# Shaping a minibinder for a transglycosylase SLT domain protein

The binder covers a mostly helical surface of a transglycosylase SLT domain-containing protein from a Gemmatimonadota bacterium. On this surface, methionine, valine, leucine and proline form a nonpolar patch bordered by charged side chains. The 72-residue minibinder lays two helices against it.

Target sequence: MWNAGRSRAAAALLCVLAPGALEAQSGKSDEAAFLRAVGEHFATPPGEVMVLSRWDLSTAEIPVVLRLATRAGVPPDVVVAQRRRGASWLEIARTYSVHAGDFHVPINGSAGFLAAVYARFEARVASEWRDVSLSDEELVGLVNVRFLSRSLGVPASSVLSELGGGDVVAAYIRLSGRY

Starting binder sequence: MSSSSFSSSSSQNRLIRRLFKEFYEAAKKSGISEEIVYEVFLEMMEEPPLEESKFEEYLKELLERAKRKASQ

Modelled complex:
Amino acid sequence: MWNAGRSRAAAALLCVLAPGALEAQSGKSDEAAFLRAVGEHFATPPGEVMVLSRWDLSTAEIPVVLRLATRAGVPPDVVVAQRRRGASWLEIARTYSVHAGDFHVPINGSAGFLAAVYARFEARVASEWRDVSLSDEELVGLVNVRFLSRSLGVPASSVLSELGGGDVVAAYIRLSGRY
Amino acid sequence: MSSSSFSSSSSQNRLIRRLFKEFYEAAKKSGISEEIVYEVFLEMMEEPPLEESKFEEYLKELLERAKRKASQ
């Protein structure tokens, strides 16, 4: 006979930070601010935004899911299911009669990292923009340029200069602190 | 398909929605800002997949974390 007396779980959450320890919790504040702005912009219940943050999606892809779900009148889970089956963002959009031209954002000035996209649009009259090809990255970029510009009330060209194909959360924070 | 054929991802989504809804409403009644609610919930989402049997433990922990942040 053996006695395995387990005493308590005293969750004394006192932690002493070692020099150079990561401040991981501060990064969640920036992400939380971004996701709250996303939820407000797309009129999406906060619980739904939290579900989306759990999927194997980049944070920049959450506005894409919500824009498509809103345009289609379907729950975001439906859009996510299509993505997880391997469809490109443009292919998913087309199933809801959303075409490349619907992602165009008017700009004054440099198109930045989306210069090739804007060249493709400008090579055509607007009635032909449905035939423009967009990669996933290009479509995600256009959606976030529009979202950030409208959410923050800043010019799309300023958003383009801050995004640079990089971290959308960091761009949001820098733009919101500057404007 | 029926609800019993849901993947573990589907049951996680239902649990997350329910947990956030109850946390959000309780925090709102306590005057805690929406910003703190989002931040605290995202912090918890970094942990392992949620277990439905621990729902009340999660809700209690979320509210305690939110109250601590709100008092800063």

None of these binders has been made or assayed, so every structure and binding effect is a computed prediction. Each mutant is built on the best design so far and compared with it.

## 1. What does R17H + E39N do?

The pair is predicted to be strongly deleterious and is dropped. In the starting binder, Arg17 on the first helix forms salt bridges with the target's Glu48 and Asp77, while Glu39 on the second rests against the target's Lys28 and Ser29. The mutant has no reliable bound pose. Both replacements are shorter and largely uncharged, so either could be responsible.

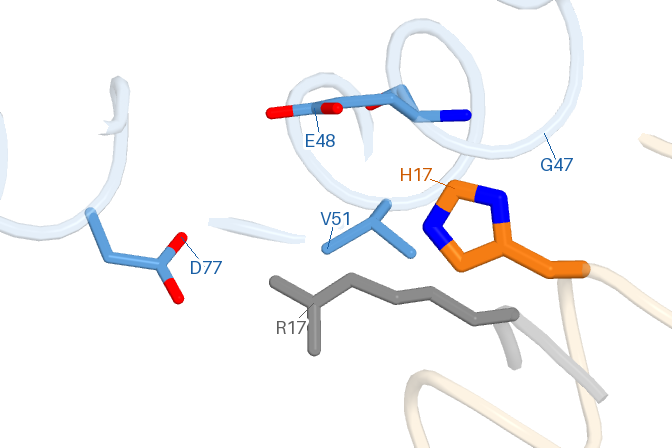
R17H near the target's Glu48, Val51 and Asp77, with the old side chain in gray, the new one in orange and target residues in blue. Throughout, dashed lines are the polar contacts of just the one model drawn; only those that persist from model to model count as bonds in the text.

## 2. How does E34Q + Y38E fare?

Predicted affinity decreases, so the starting design stays. Tyr38, on the binder's second helix, lies across the target's Ala32, Leu35, Arg36, Pro46 and Met50. Glu38 forms a salt bridge with Arg36 but keeps only Met50 among the other contacts. Meanwhile, the binder's Gln34 leaves Arg36 and merely grazes Pro46. The new bridge apparently cannot repay the combined losses.

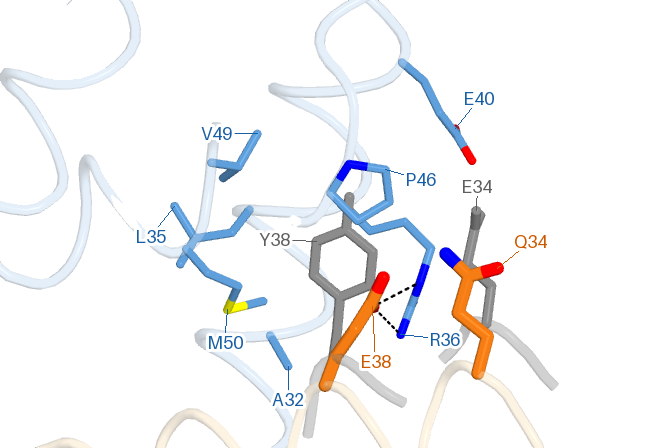
E34Q + Y38E beside the target's Leu35, Arg36, Pro46 and Met50.

## 3. What follows from E39D + L42S?

Predicted affinity falls sharply, and neither edit is kept. The binder's Leu42 sits against the target's Glu31, Ala32, Leu35 and Met50, where a small polar serine would probably leave a gap. Asp39 also has less reach toward the target's Lys28. No dependable pose emerges to help separate the two effects.

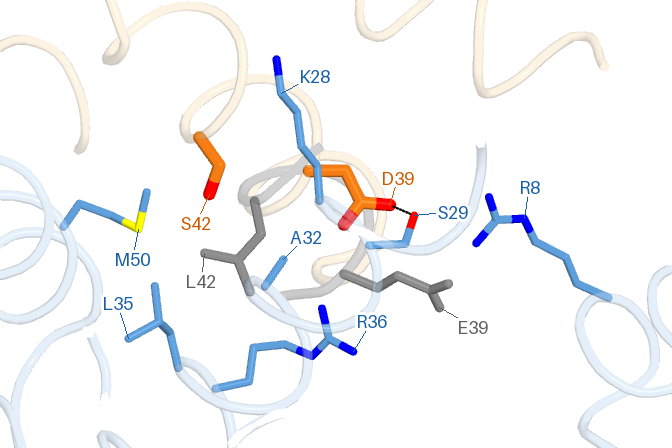
E39D + L42S with the target's Lys28, Ser29, Ala32, Leu35 and Met50.

## 4. What is the effect of R17K + F41I?

This mutant is predicted to be highly deleterious and is set aside. The binder's Lys17 retains the contact with the target's Val51 and the salt bridge to Asp77, but loses the bridge to Glu48. Ile41 touches the target's Met50, as Phe41 does, while the binder's Ile16 and Phe20 each lose a nonpolar contact. Lysine may be unable to span two acids as arginine's broad tip can, although F41I could share the blame.

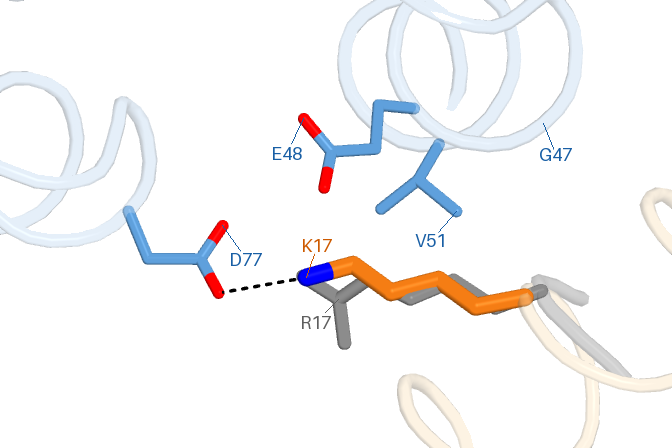
R17K among the target's Glu48, Val51 and Asp77.

## 5. What happens with E34K?

Predicted affinity drops steeply, and the edit is rejected. Glu34, on the binder's second helix, lies against the target's Arg36 and close to the like-charged Glu40. Lysine might relieve that repulsion, yet the mutant cannot be placed on the target with confidence. A positive charge beside Arg36 is the likely problem.

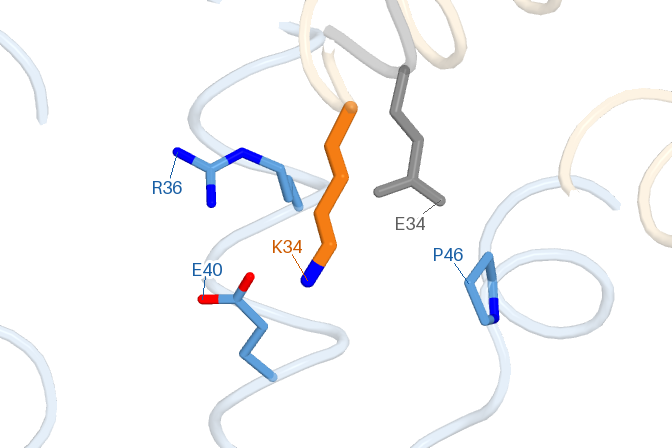
E34K near the target's Arg36, Glu40 and Pro46.

## 6. Where does I16A + R17Y lead?

It leads to a large decrease in predicted affinity and is discarded. Ile16, on the binder's first helix, touches the target's Met50, Val51 and Arg54, whereas alanine reaches only Val51. Tyr17 leans on the target's Gly47 and Glu48 without either of arginine's salt bridges. New hydrogen bonds from the binder's Asn13 to the target's Trp55 and Asp77 seem too little to compensate.

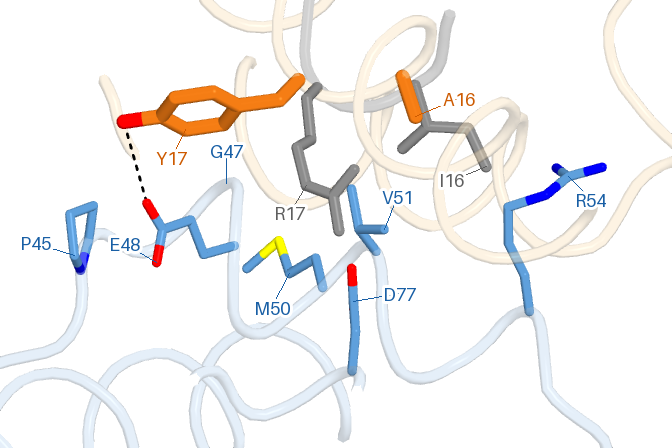
I16A + R17Y facing the target's Gly47, Glu48, Met50, Val51 and Arg54.

## 7. How does the design respond to I16V + F20D?

The combination is predicted to be severely deleterious, so the start remains the best design so far. The binder's Phe20 covers the target's Pro46, Gly47 and Met50. Aspartate would bring a charge onto this nonpolar surface, while valine trims the neighboring Ile16. Both could loosen the packing, but the mutant's pose is too uncertain to tell.

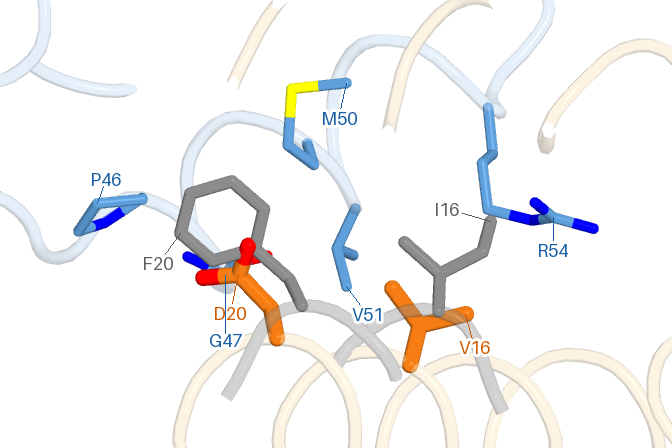
I16V + F20D with the target's Pro46, Gly47, Met50 and Val51.

## 8. What does I16E + P49E change?

Predicted affinity decreases greatly, and both edits are dropped. The binder's Pro49, in a loop, only brushes the target's Arg54. Ile16 is far more engaged, so the cost of burying glutamate against the target's Met50 and Val51 is the more obvious suspect. Removing proline could also alter the loop, and there is no trustworthy pose to inspect.

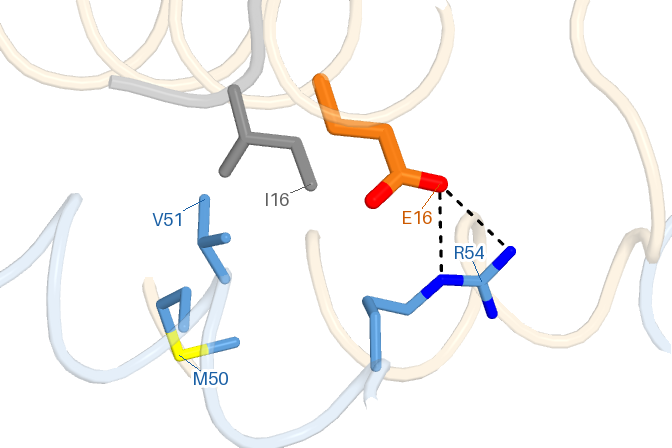
I16E beside the target's Met50, Val51 and Arg54.

## 9. What comes of M45L + E46D?

The pair is predicted to be beneficial and becomes the best design so far. At the end of the binder's second helix, Leu45 keeps methionine's packing and backbone hydrogen bond with the target's Arg54, and adds a contact with Met50. Asp46 preserves the salt bridge to the target's Lys28, with less packing. Extra nonpolar contact may explain the gain, though neither edit is tried alone.

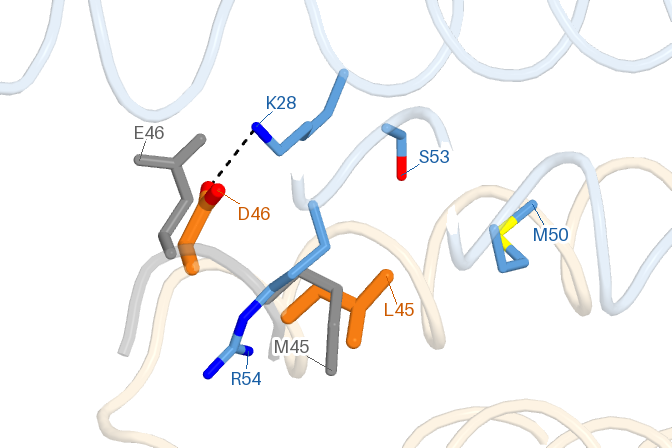
M45L + E46D near the target's Lys28, Met50 and Arg54.

## 10. How does E35F + L45S compare?

Predicted affinity decreases, and the mutant is not kept. In the best design so far, Glu35 on the binder's second helix forms a salt bridge with the target's Arg36. Phe35 exchanges it for contacts with the target's Ser29 and Ala33. The binder's Ser45 gives up Met50 and scarcely reaches Ser53 and Arg54. Either the lost bridge or the lost packing could account for the decline.

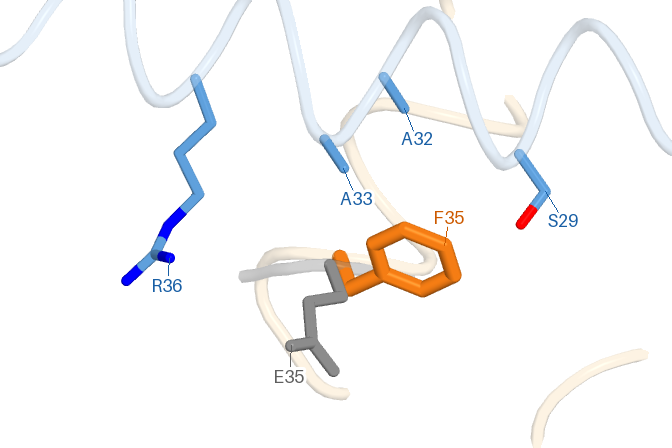
E35F with the target's Ser29, Ala33 and Arg36.

## 11. What results from E39D + E47K?

These edits are predicted to be strongly deleterious and are abandoned. The binder's Asp39 still touches the target's Ser29 but no longer Lys28. In the binder's loop, Glu47 lightly touches the target's Arg54, while Lys47 finds no stable partner. The bridge from the binder's Glu35 to Arg36 also disappears. Poorer charge matching with this basic surface is a plausible cause.

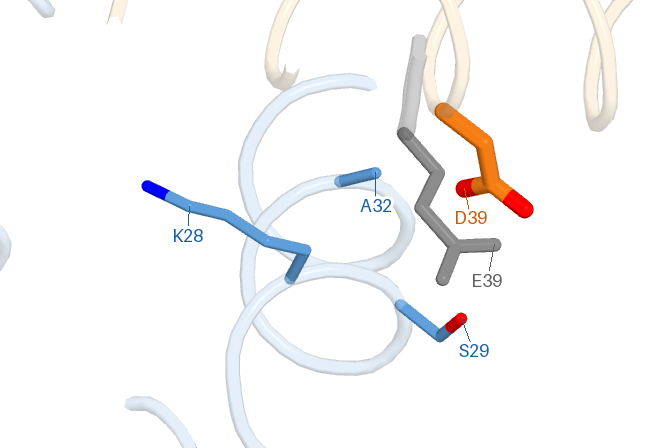
E39D near the target's Lys28, Ser29 and Ala32.

## 12. What does E35R + Y38F bring?

It brings a decrease in predicted affinity, leaving the best design so far unchanged. The binder's Phe38 keeps all of tyrosine's current contacts and adds the target's Leu35. Arg35, however, trades the salt bridge with the target's Arg36 for a hydrogen bond to Ser29. With the ring's packing intact, the charge reversal is the likelier cause, though it is not isolated.

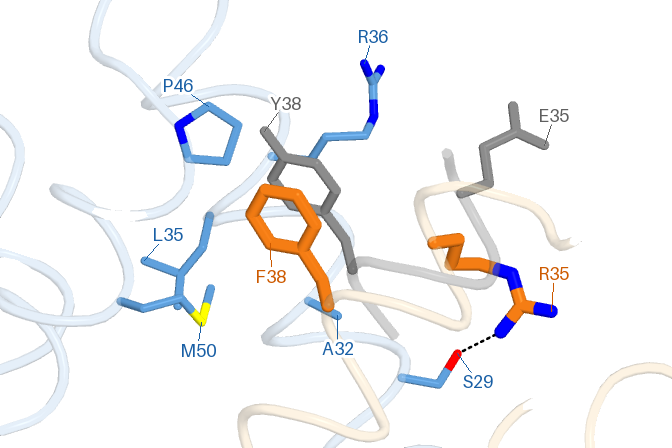
E35R + Y38F beside the target's Ser29, Leu35, Arg36 and Met50.

## 13. How does N13Y + L42R turn out?

Predicted affinity is much lower, and neither edit goes forward. Tyrosine adds bulk where Asn13, on the binder's first helix, meets the target's Val51. Arginine replaces the binder's Leu42 with a long, charged side chain facing the target's Leu35 and Met50. The mutant has no convincing pose, so crowding and buried charge both remain possible explanations.

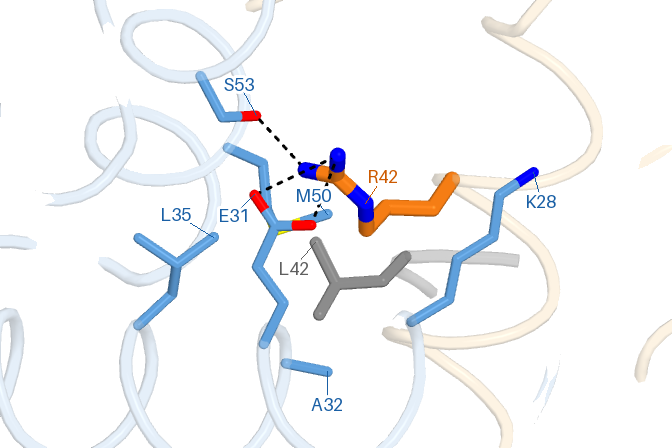
L42R among the target's Lys28, Ala32, Leu35 and Met50.

## 14. What happens with Y38W?

Predicted affinity increases, and the edit is carried forward. The binder's Trp38 keeps the target's Arg36, Pro46 and Met50, gives up Ala32 and gains Leu35 and Val49. The larger ring probably fills this nonpolar site more completely. The gain comes even though the binder's Arg17 loses its salt bridge to the target's Asp77, while making closer contact with Glu48.

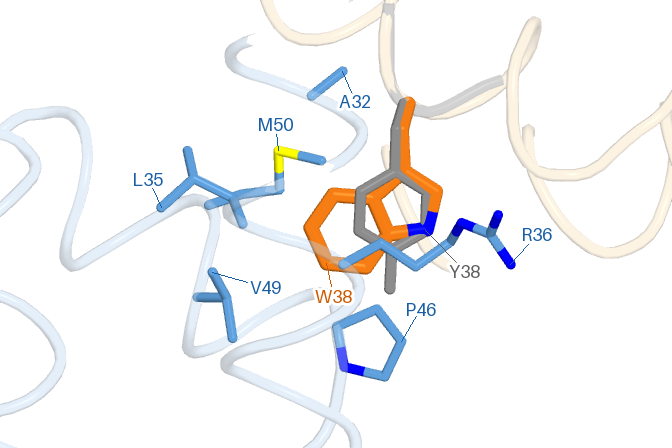
Y38W with the target's Leu35, Arg36, Pro46, Val49 and Met50.

## 15. What is the effect of N13A + Y24E?

This mutant is predicted to be beneficial and takes over as the best design so far. The binder's Ala13 touches the target's Val51 just as asparagine does. Glu24 grazes the target's Pro46, whereas Tyr24 has no steady contact, and the binder's Ser9 regains a contact with the target's Trp55. Alanine may stabilize the first helix, but these small contact changes do not clearly explain the gain.

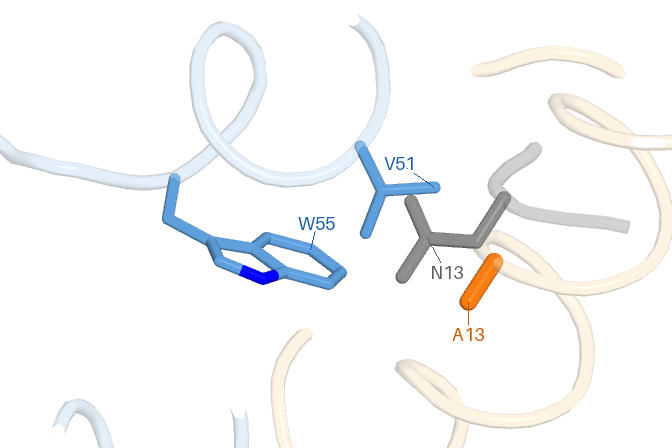
N13A near the target's Val51 and Trp55.

## 16. How does F6K + F20M fare?

The pair is predicted to be neutral and is not adopted. The binder's Met20 covers the target's Pro46, Gly47 and Met50 just as phenylalanine does. Lys6 loses the contact that Phe6, early in the first helix, makes with the target's Arg84. Unless the effects cancel, this suggests that position 20 need not be aromatic and that position 6 contributes little.

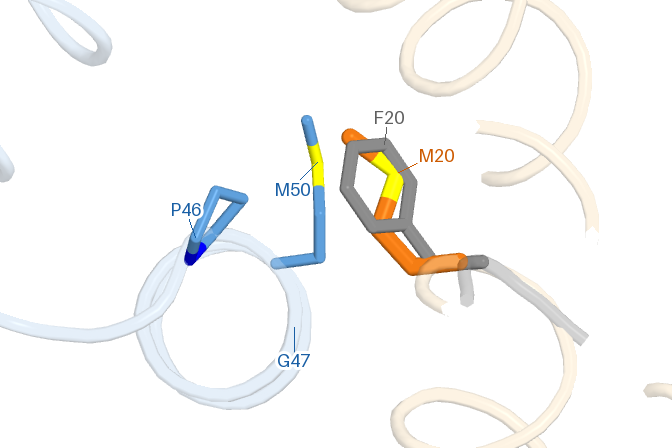
F20M facing the target's Pro46, Gly47 and Met50.

## The resulting design

The best design overall is mutant 15, which carries N13A + Y24E + Y38W + M45L + E46D. Its predicted affinity is far higher than the starting binder's, and its interface is modelled with confidence.

Final binder sequence: MSSSSFSSSSSQARLIRRLFKEFEEAAKKSGISEEIVWEVFLEMLDEPPLEESKFEEYLKELLERAKRKASQ

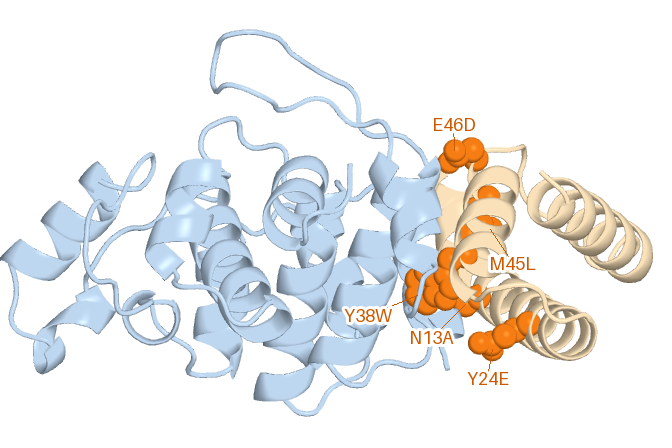
The final complex, with the target in pale blue, the binder in pale orange and the side chains that differ from the start as orange spheres.

## What this target wants from a binder

The predictions favor a nonpolar cluster around the target's Met50, supplied by the binder's Ile16, Phe20, Trp38, Phe41, Leu42 and Leu45. Position 38 does best with a large aromatic ring, and tryptophan there is the only gain traced to a single edit. Methionine appears acceptable at position 20, and a small alanine suits position 13.

Around this cluster, the predictions favor complementary charges. The binder's Arg17 pairs with the target's Glu48, Glu34 and Glu35 pair with Arg36, and Asp46 pairs with Lys28, which Glu39 also reaches. The backbone at binder positions 45 and 47 hydrogen bonds to the target's Arg54.

They disfavor positive charge near the target's Arg36, most clearly at binder position 34. They also argue against replacing the binder's Arg17, shortening Glu39, or putting small or charged side chains at positions 16, 20, 38, 42 and 45. These latter warnings come from paired edits, so each is less certain for an individual position.